# Designing a minibinder against a YfiR family protein

The target, a YfiR family protein from Roseateles (possibly one domain of it): MTPETARAKYVAAFGSYVEWPANAFADATAPFVIGVMDDEPMLRLLESGFKTGRLQGRPVEVKRIDNILQAAHVHLLYTPEGNTAPLRPLGALPILTIGPGIGFLDRGGIIGLLLRDEQLRFELNTKAAERSGLKVSAKLQQLALRNYEEGH

The starting minibinder: MKYKLIKEEDLISAEENPWILMKMFVLEAEDGELYSLIMFEEEDENGEIKYYNASSSKVKEINGEYPAKEPAKVIDVDGLTREEIKEKYIKDN

The two are predicted to dock like this:
Amino acid sequence: MTPETARAKYVAAFGSYVEWPANAFADATAPFVIGVMDDEPMLRLLESGFKTGRLQGRPVEVKRIDNILQAAHVHLLYTPEGNTAPLRPLGALPILTIGPGIGFLDRGGIIGLLLRDEQLRFELNTKAAERSGLKVSAKLQQLALRNYEEGH
Amino acid sequence: MKYKLIKEEDLISAEENPWILMKMFVLEAEDGELYSLIMFEEEDENGEIKYYNASSSKVKEINGEYPAKEPAKVIDVDGLTREEIKEKYIKDN
Repeated sequence: MTPETARAKYVAAFGSYVEWPANAFADATAPFVIGVMDDEPMLRLLESGFKTGRLQGRPVEVKRIDNILQAAHVHLLYTPEGNTAPLRPLGALPILTIGPGIGFLDRGGIIGLLLRDEQLRFELNTKAAERSGLKVSAKLQQLALRNYEEGH
Repeated sequence: MKYKLIKEEDLISAEENPWILMKMFVLEAEDGELYSLIMFEEEDENGEIKYYNASSSKVKEINGEYPAKEPAKVIDVDGLTREEIKEKYIKDN
């Protein structure tokens, strides 16, 4: 498994281990929406992976996001290394934000991806998830390298 | 060191999302300590099941669940089959 494929599978797996509030979806048929910023390989991998897959009991729609203001209606937002778009405009919207490393968490991100011993791992800010109305499962917290503590 | 396999569980089922099937093994060491081994399961082009991106942590058993006692460690199983994982890590009864 390549590092790119492992990253895509982790991003997809986060959608299985977080609970969104019911009002994040317009109705029972609304798709689970994944937004991808500035990463064509990730976009293609997620589109291919979710041709037949589901998240939250829903079909998955994968969308390119060119700026943060387009993310208001996504459920999961992936931002690549090098992207420093501010997250503050998303406020308390129920959007699971995923980005590179501890600096992403320092900017208010929820999941920070990093390499440990050449394998992909992640850190998790459960308080940021809670402020967005998201519930993180015990299983996801168990898999995290650590839980990020605000006010470090 | 080899372990006794206590439990095998699908963390992400194939029914929900076969692309990201994730499996947990619960392993018991000789001293009675329990460990999780959590990894992606993938079928290759020949139909053989292989495992990737494994992590392990000490766990404790509580009411049929196995919460972690510590942060996970990286375990290199990339590309191993179930039989190869059993041969490397699991006691055969």

The site combined a helical face of the target, including K9, Y10, A13 and F50, with a strand running through Q119, L120 and R121. At the start, binder I12, W19, I20 and F40 lay against the helical face, while binder A54 made a backbone hydrogen bond to target R121.

All structures and outcomes here are computed predictions, untested by experiment. Each step edited the current lead, meaning the best binder so far.

## 1. I12P, E16R and A68L

What I12P, E16R and A68L did, basically, was reduce predicted binding. Binder I12 had rested against target A13, S16 and Y17, while the other two positions only grazed the target. The variant could not be placed reliably. Proline lacks a backbone NH and may have disturbed the binder's first strand, but its effect was not isolated.

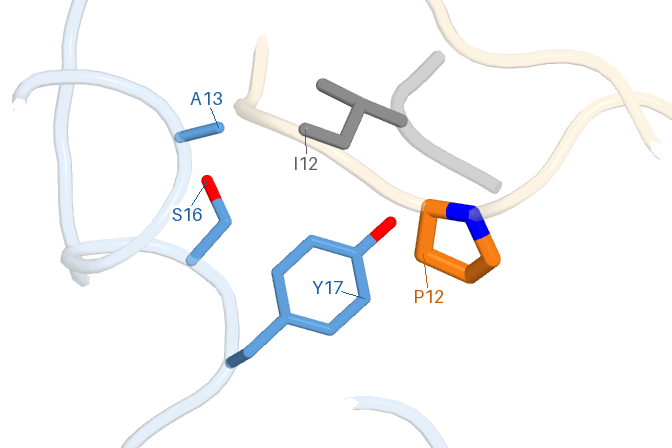
I12P beside target A13, S16 and Y17, with the old side chain gray, the new one orange and target residues blue. Dashes in these pictures mark polar contacts in a single prediction; the text follows the consensus of the predictions, so the two can differ.

## 2. F40D and Y52I

The F40D, Y52I variant was assessed next, and its computed binding was weaker than the current lead's. Binder F40 had covered target K9 and Y10, and binder Y52 had touched target M1. No dependable binding arrangement emerged, perhaps because removing both rings cost too much nonpolar contact.

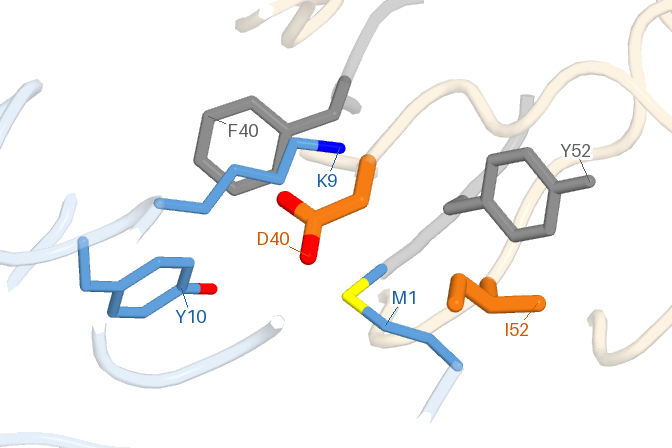
F40D and Y52I with target M1, K9 and Y10.

## 3. A54S, K69Y and P71E

It would seem that A54S, K69Y and P71E left predicted affinity far higher, and this variant became the current lead. The binder shifted, and position 54 on its fourth strand traded a hydrogen bond to target R121 for a backbone-to-backbone bond with target L120. On the binder's fifth strand, E71 formed a salt bridge with target R116 and lay against R121 and L145, while binder Y69 only brushed target L145.

Elsewhere, binder M22 gained contact with target Y10, and binder I38 left target L143. A better fit along the target strand may explain the gain, though no single edit can take the credit.

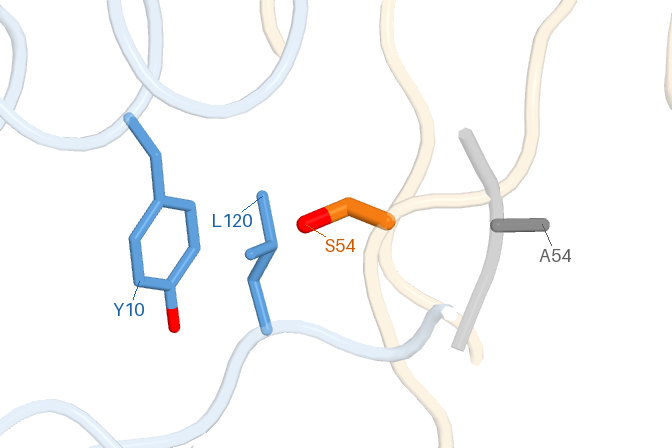
A54S with target Y10 and L120, the old binder overlaid on the new pose.

## 4. E71N

Judged against the current lead, the E71N variant's modelled hold was neither firmer nor looser, so glutamate stayed. Asparagine gave up the salt bridge but hydrogen-bonded to target D117, Q119, R121 and the backbone of R116. These bonds may have offset the losses, which included hydrogen bonds to target L120.

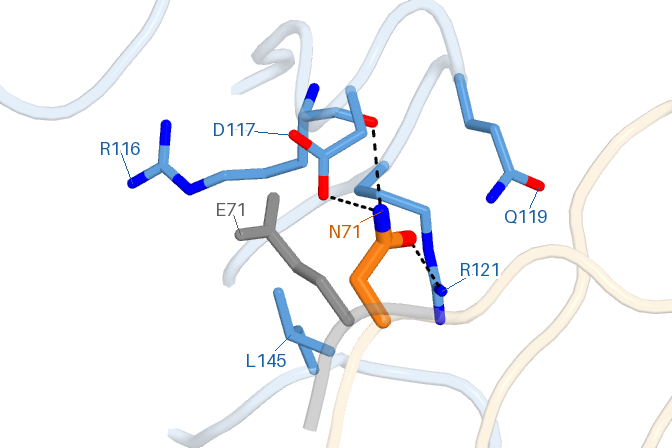
E71N among target R116, D117, Q119, R121 and L145.

## 5. N17Q, W19Q and S54F

The binder with N17Q, W19Q and S54F was expected to bind far less avidly than the current lead. W19, on a binder loop, had nestled among target A8, K9, L46, G49 and F50. Binder N17 and S54 had bonded to the target backbone at R54 and L120, respectively. The variant's placement was uncertain. Losing the broad indole ring is a plausible cause, although the other edits may have contributed.

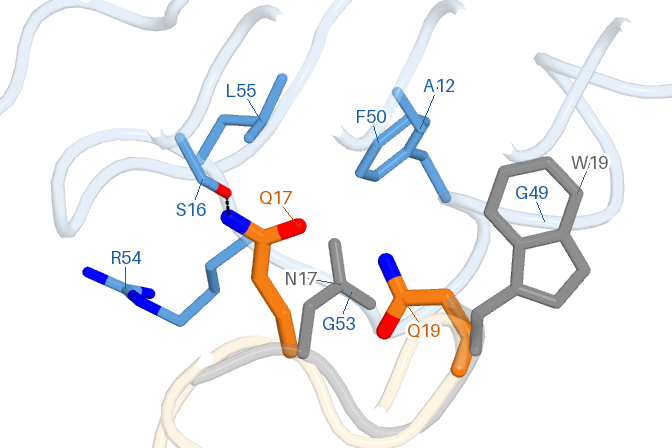
W19Q and N17Q near target A12, G49, F50 and R54.

## 6. Y52L and E65F

In this model, Y52L and E65F appeared to leave the binder far worse at binding. Binder L52 still touched target M1, and F65, on a binder loop, still met target Q142. However, the salt bridge to target K139 disappeared, as did the hydrogen bond from binder S56 to target Q119. These changes do not fully explain so large a drop.

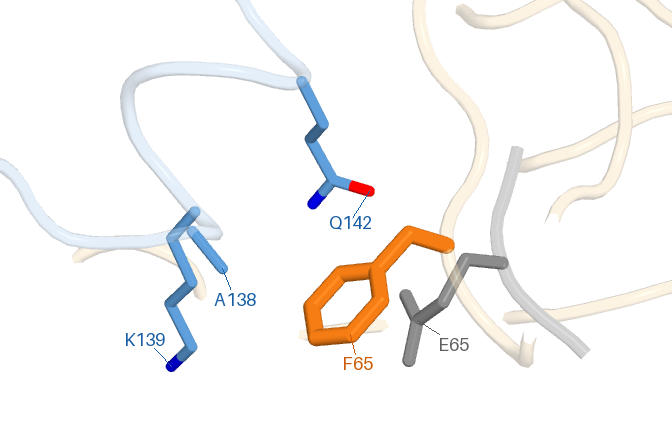
E65F beside target A138, K139 and Q142.

## 7. F40I

What F40I did, basically, was leave predicted binding as it was, and it was not kept. On the binder's third strand, isoleucine still reached target M1, A6 and K9, though no longer Y10. This suggests that nonpolar contact mattered more here than an aromatic ring.

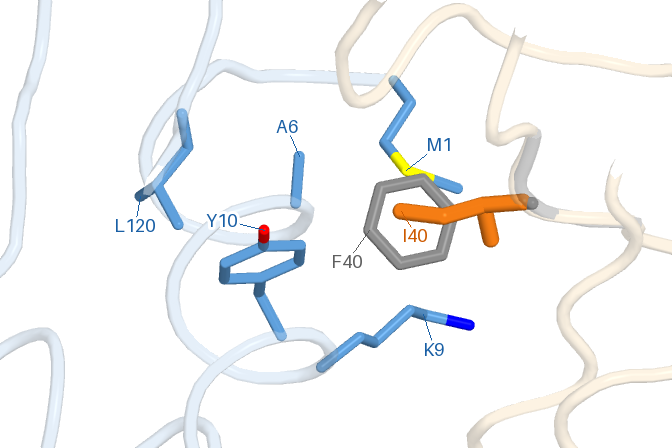
F40I with target M1, A6, K9, Y10 and L120.

## 8. W19H and S57W

For the W19H, S57W variant, computed binding was far weaker than the current lead's. Histidine kept the backbone bond to target K9 and bonded to G49, but lost the packing against target A8, K9, L46 and F50. Binder W57 gained contact with target R121 and L145. The smaller, more polar ring at 19 probably covered its hydrophobic patch poorly, though the edits were not separated.

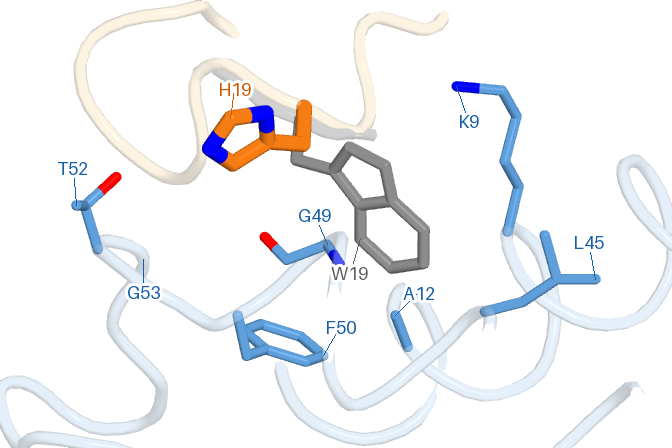
W19H near target K9, L45, G49 and F50.

## 9. S57N

It would seem that S57N left predicted affinity higher, and the edit was carried forward. Serine, on the binder's fourth strand, had scarcely reached target R121, whereas asparagine hydrogen-bonded to it. The longer side chain offers an amide oxygen suited to arginine's donors, which apparently outweighed a lost backbone bond from binder A72 to target Q119.

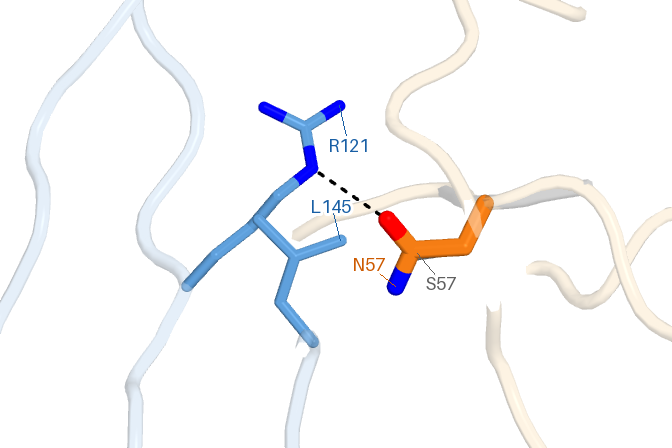
S57N beside target R121 and L145.

## 10. E42F, E70L and E71L

Judged against the current lead, the E42F, E70L, E71L variant's modelled hold was far looser. Two salt bridges vanished, from binder E42 to target K9 and from binder E71 to target R116. Packing at both positions persisted, and binder position 70 remained peripheral. Nonpolar replacements probably left these target charges without good partners, whereas asparagine at 71 had still offered hydrogen bonds.

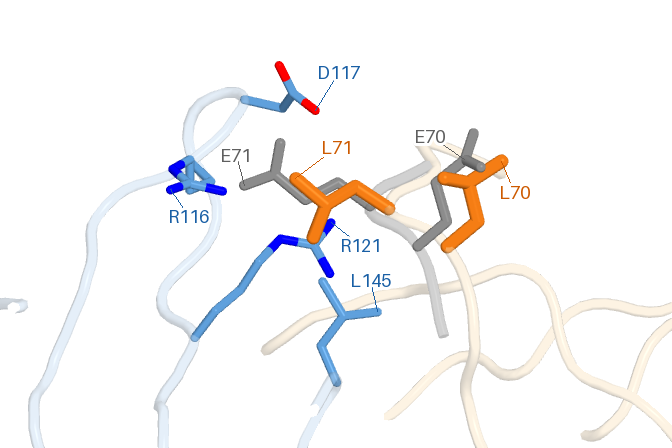
E71L and E70L with target R116, D117, R121 and L145.

## 11. E16Q

The binder with E16Q was expected to bind about as avidly as the current lead, which stayed unchanged. Either side chain on this loop only skimmed target R54, so its charge seemed unimportant. Binder E65 also lost its salt bridge to target K139 without evident cost, which cautions against blaming step 6 on that bridge alone.

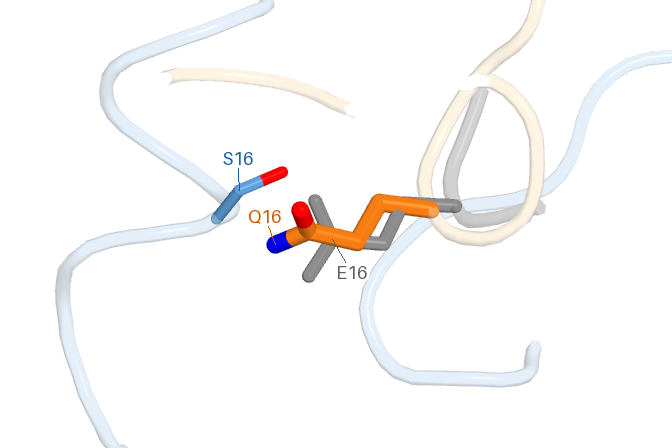
E16Q near target S16.

## 12. I20V

In this model, I20V appeared to leave the binder no better or worse at binding, and isoleucine stayed. The shorter valine kept contact with target K9 but withdrew from A12 and A13, suggesting that this loop position gained little from those alanines.

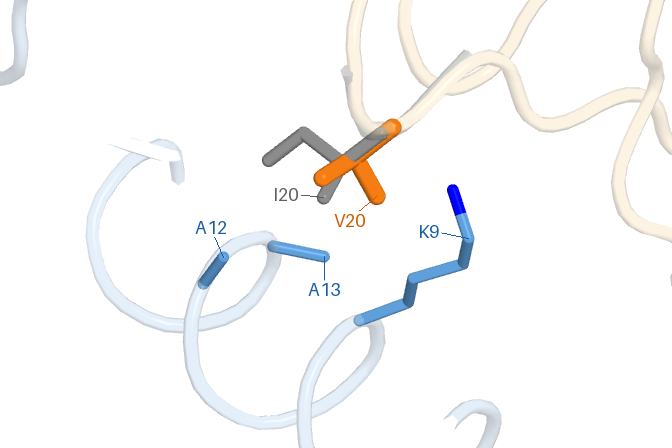
I20V with target K9, A12 and A13.

## 13. I12W and E71W

What I12W and E71W did, basically, was reduce predicted binding. Binder W12 kept target A13 and Y17 and also reached L140 and L143, while binder W71 lost target R116 and L145. Meanwhile, binder W19 slipped off target L45 and L46. The added bulk may have bought new contacts at the expense of more useful ones.

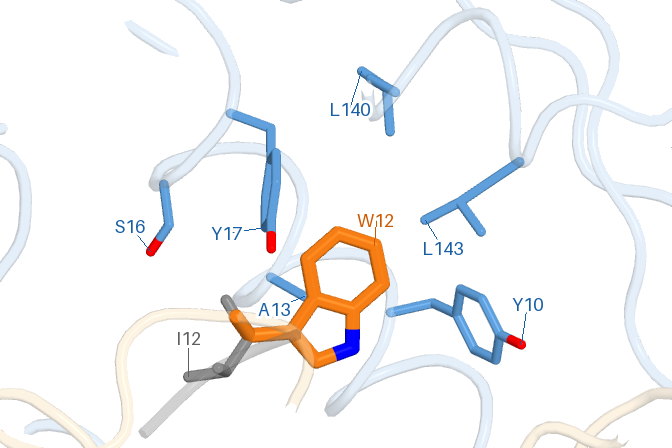
I12W among target A13, Y17, L140 and L143.

## 14. F40K

When the F40K variant was assessed, its computed binding was far weaker than the current lead's. Phenylalanine had sat against target M1, A6, K9 and Y10; with lysine, no trustworthy complex was found. A positive charge probably suited neither this largely nonpolar contact nor the neighboring target K9.

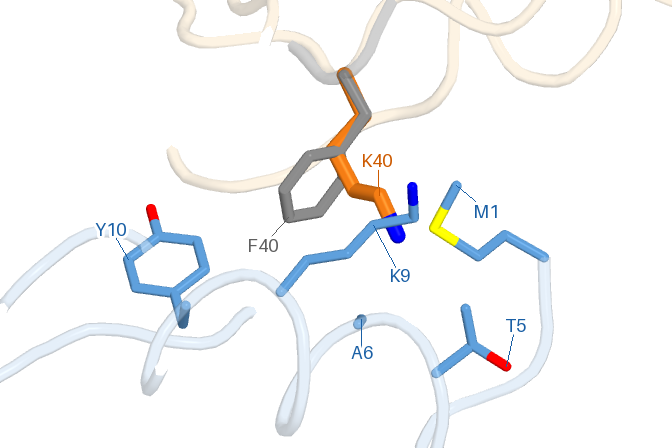
F40K overlaid on the earlier design's pose, with target M1, A6, K9 and Y10.

## 15. F40W

It would seem that F40W left predicted affinity lower. Tryptophan retained target M1, K9 and Y10 but lost A6. Binder W19 also lost target A8 and L45, and binder I12 lost target Y17, as though the larger ring had unsettled the packing across the helical face.

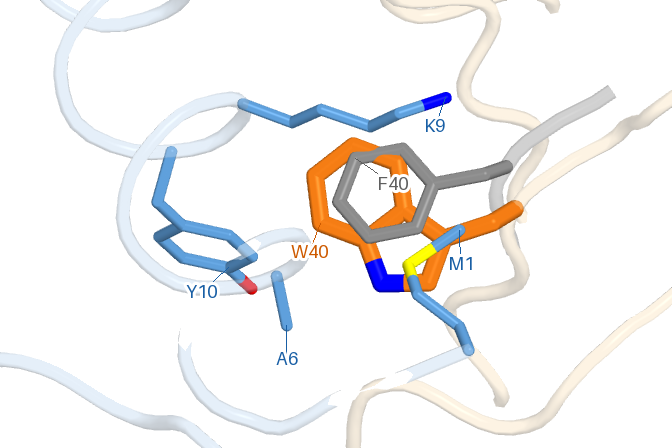
F40W with target M1, A6, K9 and Y10.

## 16. S54A and K86E

Judged against the current lead, the S54A, K86E variant's modelled hold was firmer, and both edits were kept. The restored alanine preserved the backbone bond with target L120, so that bond did not require serine. Binder S55 now also rested against that leucine. Position 86, on the binder's helix, made no lasting target contact before or after. Closer strand packing or distant charge attraction might have helped, but neither edit was tried alone.

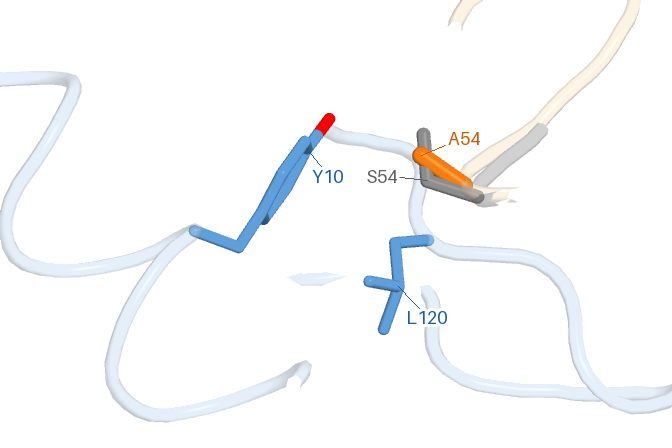
S54A beside target Y10 and L120.

## 17. S55T

The binder with S55T was expected to bind less avidly than the current lead. Threonine kept the hydrogen bond to the backbone of target L120, added one to target Y10 and touched R121. However, binder positions 55 and 40 both stopped packing against target L120, so the extra methyl group may have spoiled a close fit.

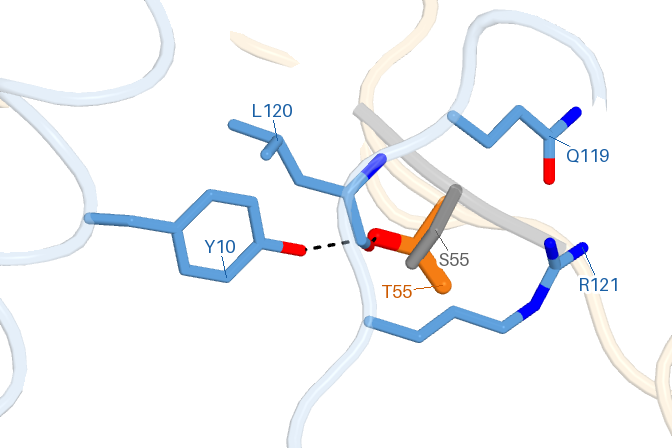
S55T with target Y10, Q119, L120 and R121.

## 18. P67V and E71P

In this model, P67V and E71P appeared to leave binding no better or worse, and neither was kept. Binder V67 still met target Q142. Binder P71 retained packing against target R121 and L145 but lost the salt bridges to R116 and R121. Those bridges therefore seemed dispensable, unless valine compensated.

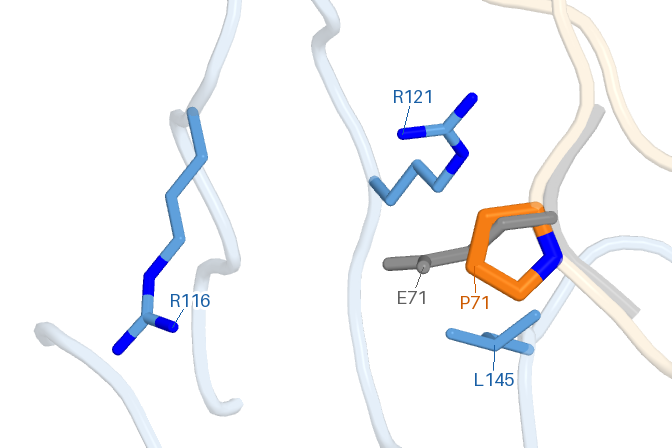
E71P beside target R116, R121 and L145.

## What this target wants from a binder

The best design carried S57N, K69Y, P71E and K86E, and was predicted to bind far better than the start.

Its sequence: MKYKLIKEEDLISAEENPWILMKMFVLEAEDGELYSLIMFEEEDENGEIKYYNASSNKVKEINGEYPAYEEAKVIDVDGLTREEIEEKYIKDN

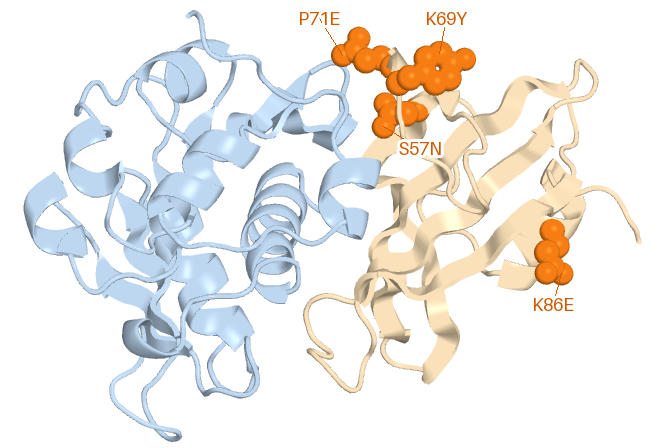
The final complex, with the target pale blue, the binder pale orange and side chains that differ from the start as orange spheres.

On the target's helical face, the predictions favored well-sized hydrophobic side chains: tryptophan at binder position 19, phenylalanine or isoleucine at 40, and isoleucine or valine at 20. They also favored keeping binder I12, and E42 opposite target K9, although positions 12, 19 and 42 were only changed alongside others.

Along the target strand, they favored backbone pairing with L120, small residues at binder positions 54 and 55, and asparagine at 57 to reach target R121. Binder position 71 accepted glutamate, asparagine or, alongside P67V, proline.

The predictions disfavored charge or extra bulk at binder position 40, threonine at 55, and combinations that shrank W19 or replaced interface glutamates with large nonpolar side chains.